The starting design was a nanobody modelled against a largely helical surface of phosphoribosyl-ATP pyrophosphatase from Methanomicrobiales.

Target sequence: MTDAKVFDELWQVICERAASESLEKSYVRHLLFHEKGIDKSLEKVGEEAVEFILAAKNGVSEKTVGEAADLIFHMMVALKAADVDFDLVEEELAVRRAGMHLHD

Starting nanobody: QVQLQESGGGLVQPGGSLRLSCAASGRTFIHYLMSWFRQAPGKEREFVAVATKGNRDTFYADSVQGRFTVSRDDAKNTVYLQMNSLKPEDTAVYYCAISEPYGGADEADYWGQGTQVTVSS

The two are predicted to dock like this:
């Protein structure tokens, strides 16, 4: 069974990599501190979205799962690059699922 | 059941070239990072190079940038390191490694046994 906690754990790893200069050669840091700035992470989201669409349209289940995971990961990195906490995305989805909208 | 088999190490003169290969077996690793590390005597293992699927992204340690080229053949489940303009400082045991994209460079899930590269006149 998939544990929803895995997305929180992945987000924490992304945040740790973003904060630690001792891990300067991690792939997360390569994306976040690329000379293109946030455009690097945004390009990767686009690339992975296309790969996911092609995998799904071609009907290959295992490939579709792999590309979906790649897309989700790169979307989280892009959120970090945009200084948007992933918890806010989770909260938004939780509010919609509960059928409640908080009107402040 | 996962095995990483490195090859291509050896003795070479300064300025020479070598090409390392690492074939992975037991499963496919298309969505993983394939990377090279090295460890010189008395030093900590250090990152050298990494390639993502389809060679979409490659990046290098500063000390090898412009001299080494990493590439992978995903159909063969194999990663390569072309080492040009070799220097005595490149003498080390070279390891291939396979890791999840979100992990740190030193947190690989699988490691090869290493292949010795010696650059000496």

Numbering runs sequentially along each chain, without an antibody scheme. In the nanobody's CDR1 loop, His31 hydrogen-bonded to target Asp70. CDR2 supplied salt bridges: Lys53 to target Glu48, Glu67 and Asp70, Arg56 to target Glu51, and Asp57 to target Lys40 and Lys44. All three CDRs touched target Tyr27, while CDR3 also reached the hydrophobic target residues Leu10 and Phe73.

All structures and binding outcomes here come from computation, and none has been measured.

## Mutant 1

Combining L33S in CDR1 with Y102N and E107G in CDR3 gave far weaker predicted binding, so the starting design remained the current lead. Originally, Leu33 had rested on target Tyr27, Tyr102 had covered target Leu10 and Phe73, and Glu107 had paired with target Arg17. The mutant could not be placed reliably, so lost packing and charge pairing are only plausible causes.

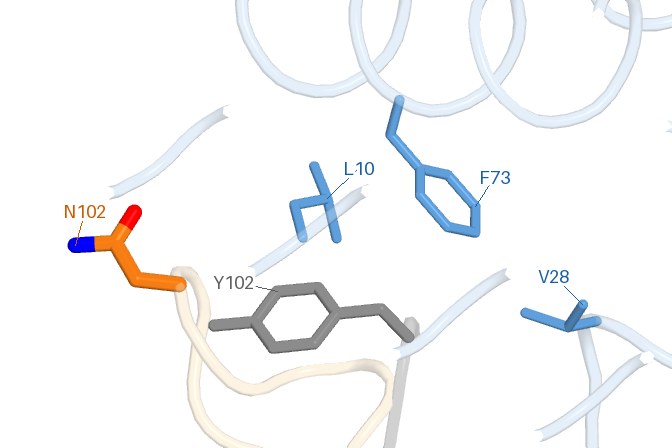
Y102N laid onto the starting pose near target Leu10, Val28 and Phe73, with the old side chain gray, the new one orange and target residues blue. These views use one predicted model apiece and draw its polar contacts as dashes; the text follows the consensus of the predictions, so the two can differ.

## Mutant 2

With Y102W and G104L in CDR3, the nanobody was predicted to bind more tightly and became the current lead. Trp102 kept the contacts with target Leu10 and Phe73, added target Val13 and made a backbone hydrogen bond to target Arg17. Leu104 leaned on that arginine, which glycine had only grazed. Extra nonpolar burial from either substitution may have outweighed a lost salt bridge between nanobody Asp62 and target Lys25.

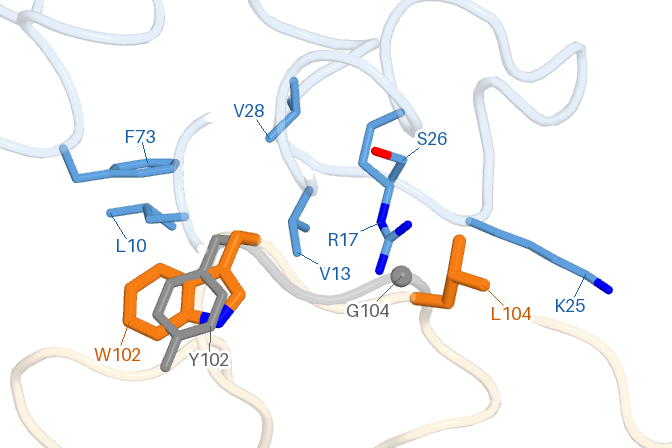
Y102W and G104L beside target Leu10, Val13, Arg17 and Phe73.

## Mutant 3

Adding T58I in CDR2 and S99T and A105F in CDR3 produced a mutant that outperformed the current lead in silico, and all three were carried forward. Positions 58 and 99 had no consistent target contact before or after. Phe105 preserved alanine's packing and backbone hydrogen bond with target Lys25 and spread onto target Glu24, Ser26, Tyr27 and His30. Nanobody Leu104 and Asp106 also settled against that lysine, and Asp57 gained a hydrogen bond to target Tyr27. Broader coverage may have helped, though no substitution was isolated.

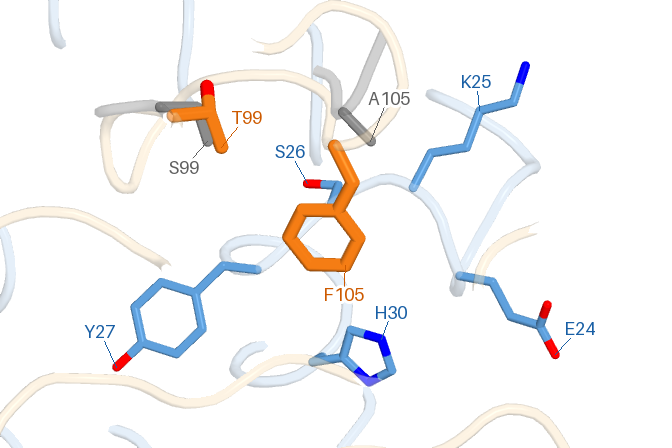
A105F and S99T with target Glu24 through Tyr27 and His30.

## Mutant 4

F105L alone tightened predicted binding, making this mutant the current lead. Leucine retained the packing and backbone hydrogen bond at target Lys25 but gave up the ring's other contacts. Meanwhile, nanobody Asp62 no longer sat near target Glu24. Relief of that repulsion might explain why a side chain touching less of the target did better.

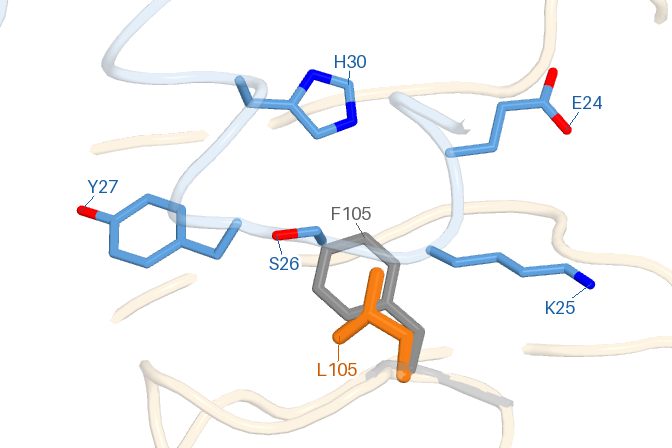
F105L beside target Glu24 through Tyr27 and His30.

## Mutant 5

The pair F59P in CDR2 and G103K in CDR3 underperformed greatly in silico and was discarded. Phe59 had contacted target Tyr27 and His30, whereas proline reached only the histidine, and nanobody Asp57 also left the tyrosine. Lys103 merely brushed target Arg17 and Lys25. Uncovering the tyrosine or bringing positive charges together could each have been costly.

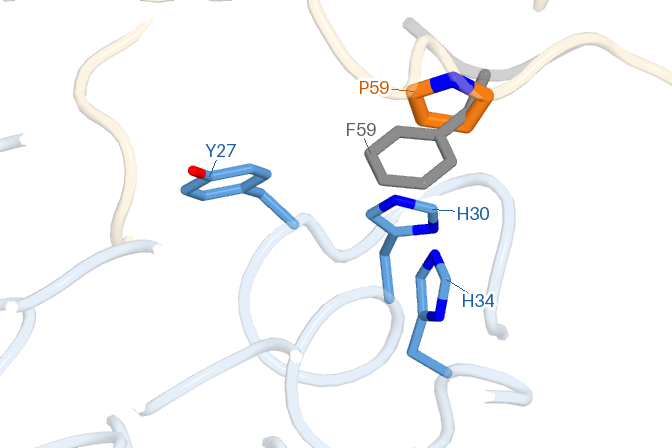
F59P near target Tyr27, His30 and His34.

## Mutant 6

Predicted binding fell sharply with W102Y and G103L, and neither was kept. Tyr102 still touched target Leu10 and Val13 but lost target Phe73, while Leu103 made little contact. Nanobody Arg56 also lost the current lead's salt bridge to target Glu47. The smaller ring may have filled the hydrophobic patch less well, or leucine may have strained the loop.

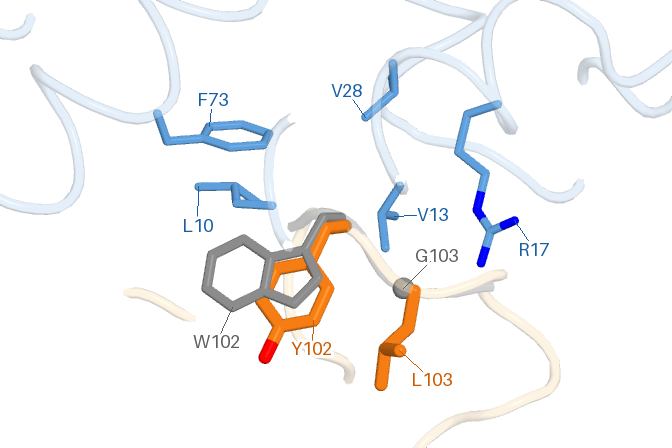
W102Y and G103L near target Leu10, Val13, Arg17 and Phe73.

## Mutant 7

A mutant carrying W102Y and L104V was predicted to bind more weakly than the current lead. Position 102 again lost target Phe73, and nanobody Arg56 lost target Glu47. The shorter Val104 reached target Arg17 but no longer Lys25. Both substitutions trimmed packing, a likely reason for the decline.

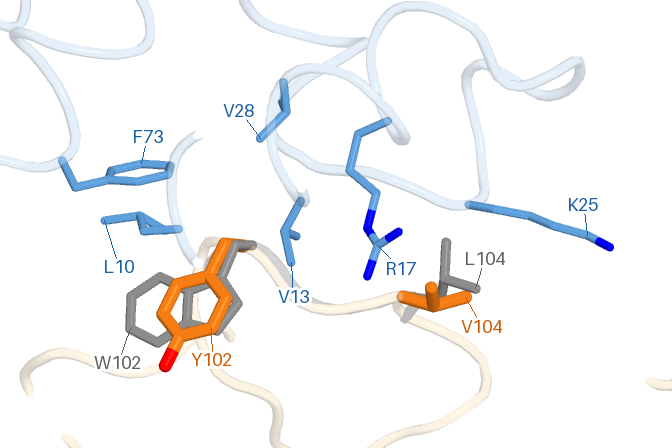
W102Y and L104V with target Val13, Arg17, Lys25 and Phe73.

## Mutant 8

On its own, G103W underperformed by a wide margin in silico. Glycine had only skimmed the target, while tryptophan lay against target Val13, so the contacts do not explain the loss. Glycine permits backbone angles that other residues resist, and CDR3 may need that freedom, consistent with the poor showing of the mutants containing Lys103 and Leu103.

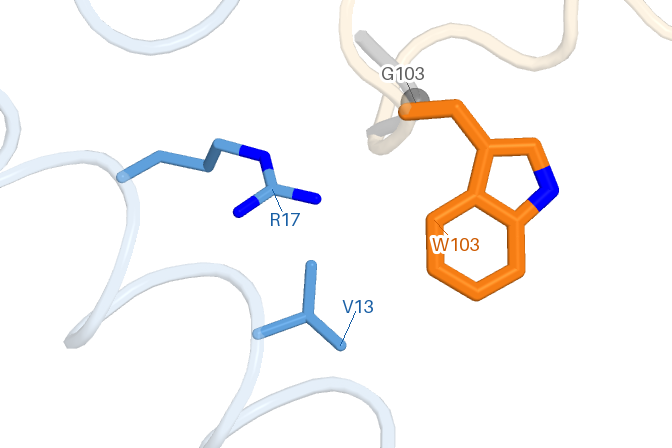
G103W beside target Val13 and Arg17.

## Mutant 9

Restoring earlier residues through T99S, W102Y and L105F made predicted binding much weaker. Position 99 still lacked steady contact, and Tyr102 lost target Val13. Phe105 this time had no stable hold on the target, and nanobody Asp106 lost its salt bridge to target Lys25. How a residue sits seemed to depend on the rest of its loop.

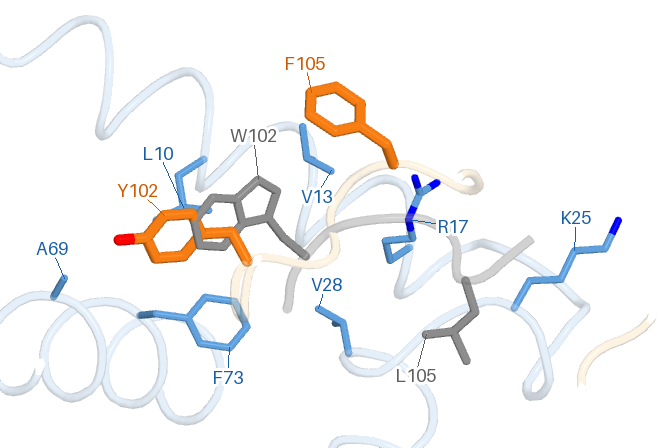
W102Y and L105F with target Leu10, Val13, Lys25 and Phe73.

## Mutant 10

Together, R56F, F59N and L104Y fell far behind the current lead in silico. Phe56 could not replace arginine's salt bridges to target Glu47 and Glu51, and Asn59 left target Tyr27 and scarcely reached His30. Tyr104 stayed on target Arg17 but traded Lys25 for Ser20. The thinner CDR2 contacts probably contributed.

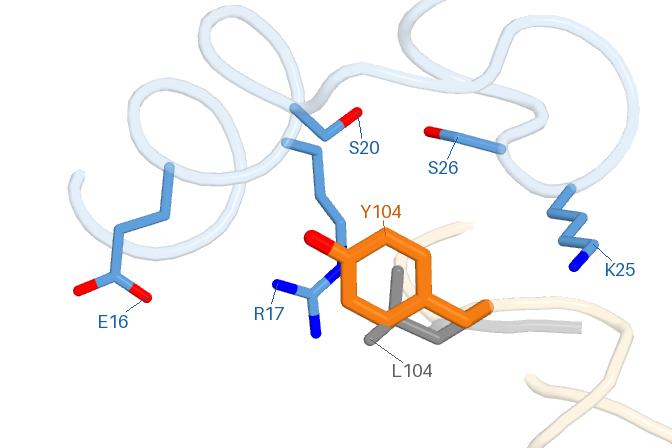
L104Y near target Arg17, Ser20 and Lys25.

## Mutant 11

With K53F, R56Y and L104Q, the nanobody was predicted to bind far more weakly. Phe53 touched target Tyr27, Asp70 and His74 but forfeited lysine's salt bridges, and Tyr56 offered only a hydrogen bond to target Glu51. Gln104 kept target Arg17 but lost Lys25. Removing both positive charges facing an acidic surface likely cost more than aromatic packing returned.

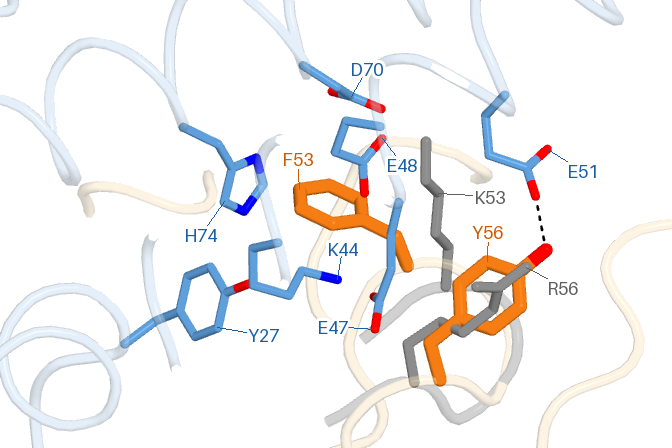
K53F and R56Y with target Tyr27, Glu47, Glu48, Glu51 and Asp70.

## Mutant 12

The combination of L33W, R56Y and F59S strongly underperformed in silico. In the current lead, Leu33 and Phe59 both touched target Tyr27, and Arg56 paired with target glutamates. No dependable pose emerged for the mutant, so disruption around the tyrosine remains a conjecture.

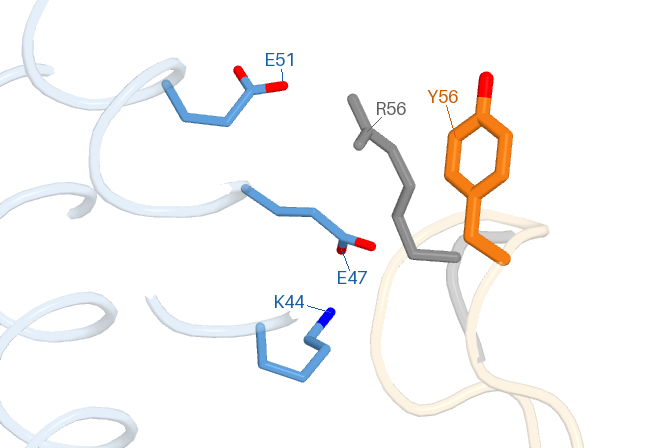
R56Y laid onto the current lead's pose near target Lys44, Glu47 and Glu51.

## Mutant 13

F59S with L105H weakened predicted binding. His105 kept the backbone bond to target Lys25 and added one from its side chain to the backbone of target Tyr27. However, the small Ser59 lost phenylalanine's packing, and nanobody Asp106 parted from target Lys25. The new polar contact apparently did not compensate.

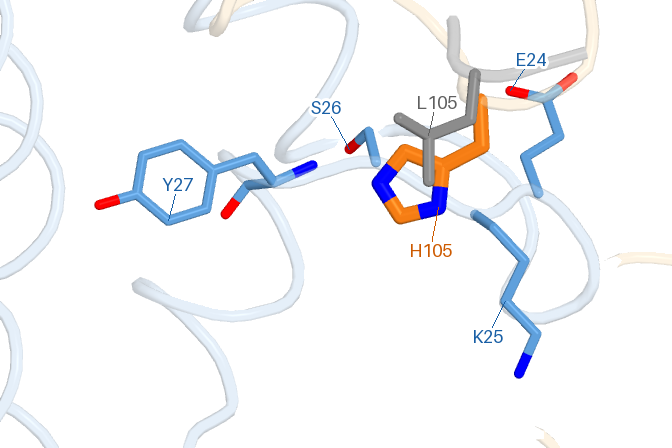
L105H beside target Glu24 through Tyr27.

## Mutant 14

The mutant bearing R56Y, F59I and L105N underperformed in silico. Tyr56 replaced salt bridges with a hydrogen bond to target Glu51, and Ile59 held target His30 but not Tyr27. Asn105 preserved leucine's contacts with target Lys25. Nanobody Asp57 now lay near target Glu47, a possible source of repulsion.

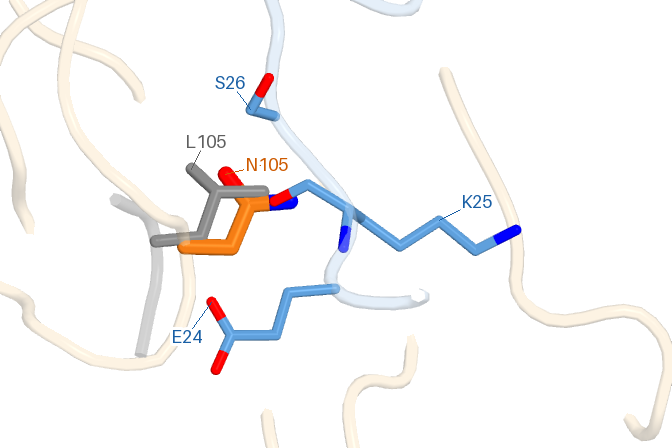
L105N near target Glu24, Lys25 and Ser26.

## Mutant 15

R56Y, F59M and D106Y left predicted binding essentially unchanged, and the current lead was retained. Tyr56 again hydrogen-bonded to target Glu51, Met59 touched only target His30, and Tyr106 lay against target Lys25 without aspartate's salt bridge. New packing of nanobody Phe47 on target Lys25 and nanobody Leu105 on target Ser26 may have offset the losses.

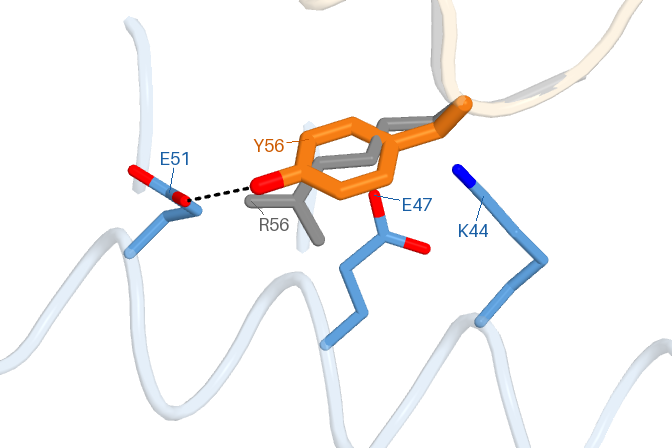
R56Y beside target Lys44, Glu47 and Glu51.

## Mutant 16

The single substitution L105D was predicted to weaken binding greatly. Aspartate kept leucine's contacts with target Lys25, but elsewhere nanobody Phe47, Arg56 and Leu104 lost target Glu24, Glu47 and Lys25, respectively. A carboxylate is costly to shield from water and might also be repelled by target Glu24, unsettling the wider interface.

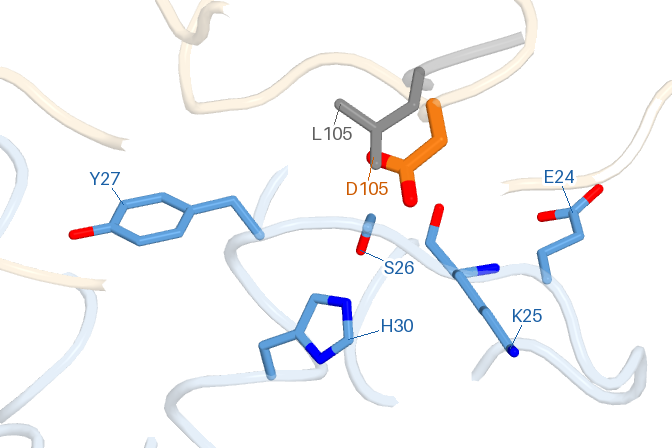
L105D with target Glu24 through Tyr27 and His30.

## Mutant 17

Introducing R56K, L105N and D106E gave weaker predicted binding than the current lead. Lys56 touched target Glu47 without arginine's salt bridges, and Glu106 lost its hold on target Lys25, although Asn105 maintained its own. Conserving charge did not preserve the pairings, perhaps because reach and geometry also mattered.

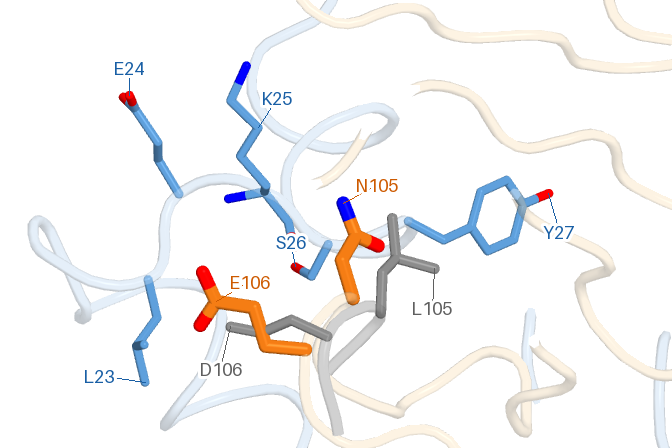
L105N and D106E near target Leu23 through Tyr27.

## What the predictions favor

The best design was mutant 4, carrying T58I, S99T, Y102W, G104L and A105L relative to the start, and it was predicted to bind far more tightly than the starting nanobody.

Final nanobody: QVQLQESGGGLVQPGGSLRLSCAASGRTFIHYLMSWFRQAPGKEREFVAVATKGNRDIFYADSVQGRFTVSRDDAKNTVYLQMNSLKPEDTAVYYCAITEPWGLLDEADYWGQGTQVTVSS

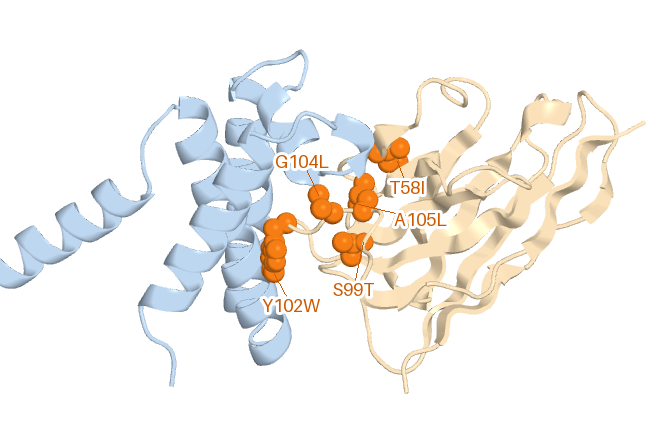
The final complex, with the target pale blue, the nanobody pale orange and side chains that differ from the start as orange spheres.

In CDR3, the predictions favor a large aromatic, Trp102, on target Leu10, Val13 and Phe73, followed by flexible Gly103. Next come aliphatic Leu104 and Leu105, lying along target Arg17 and Lys25. Leucine at 105 beat both phenylalanine and aspartate in direct comparisons.

In CDR2, they favor positive Lys53 and Arg56 facing the target's acidic residues, and a hydrophobic residue at 59 near target Tyr27 and His30. Still, nanobody Arg56, Phe59 and Asp106 could be replaced together without clear predicted cost. Nanobody His31, Thr52, Asp57 and Pro101 also formed part of the interface but were never varied.

The predictions argue against bulk at nanobody position 103 and negative charge at 105. Less certainly, since these changes came in combinations, they disfavor a smaller residue at 102, proline or a small polar residue at 59, and removing both positive charges at 53 and 56.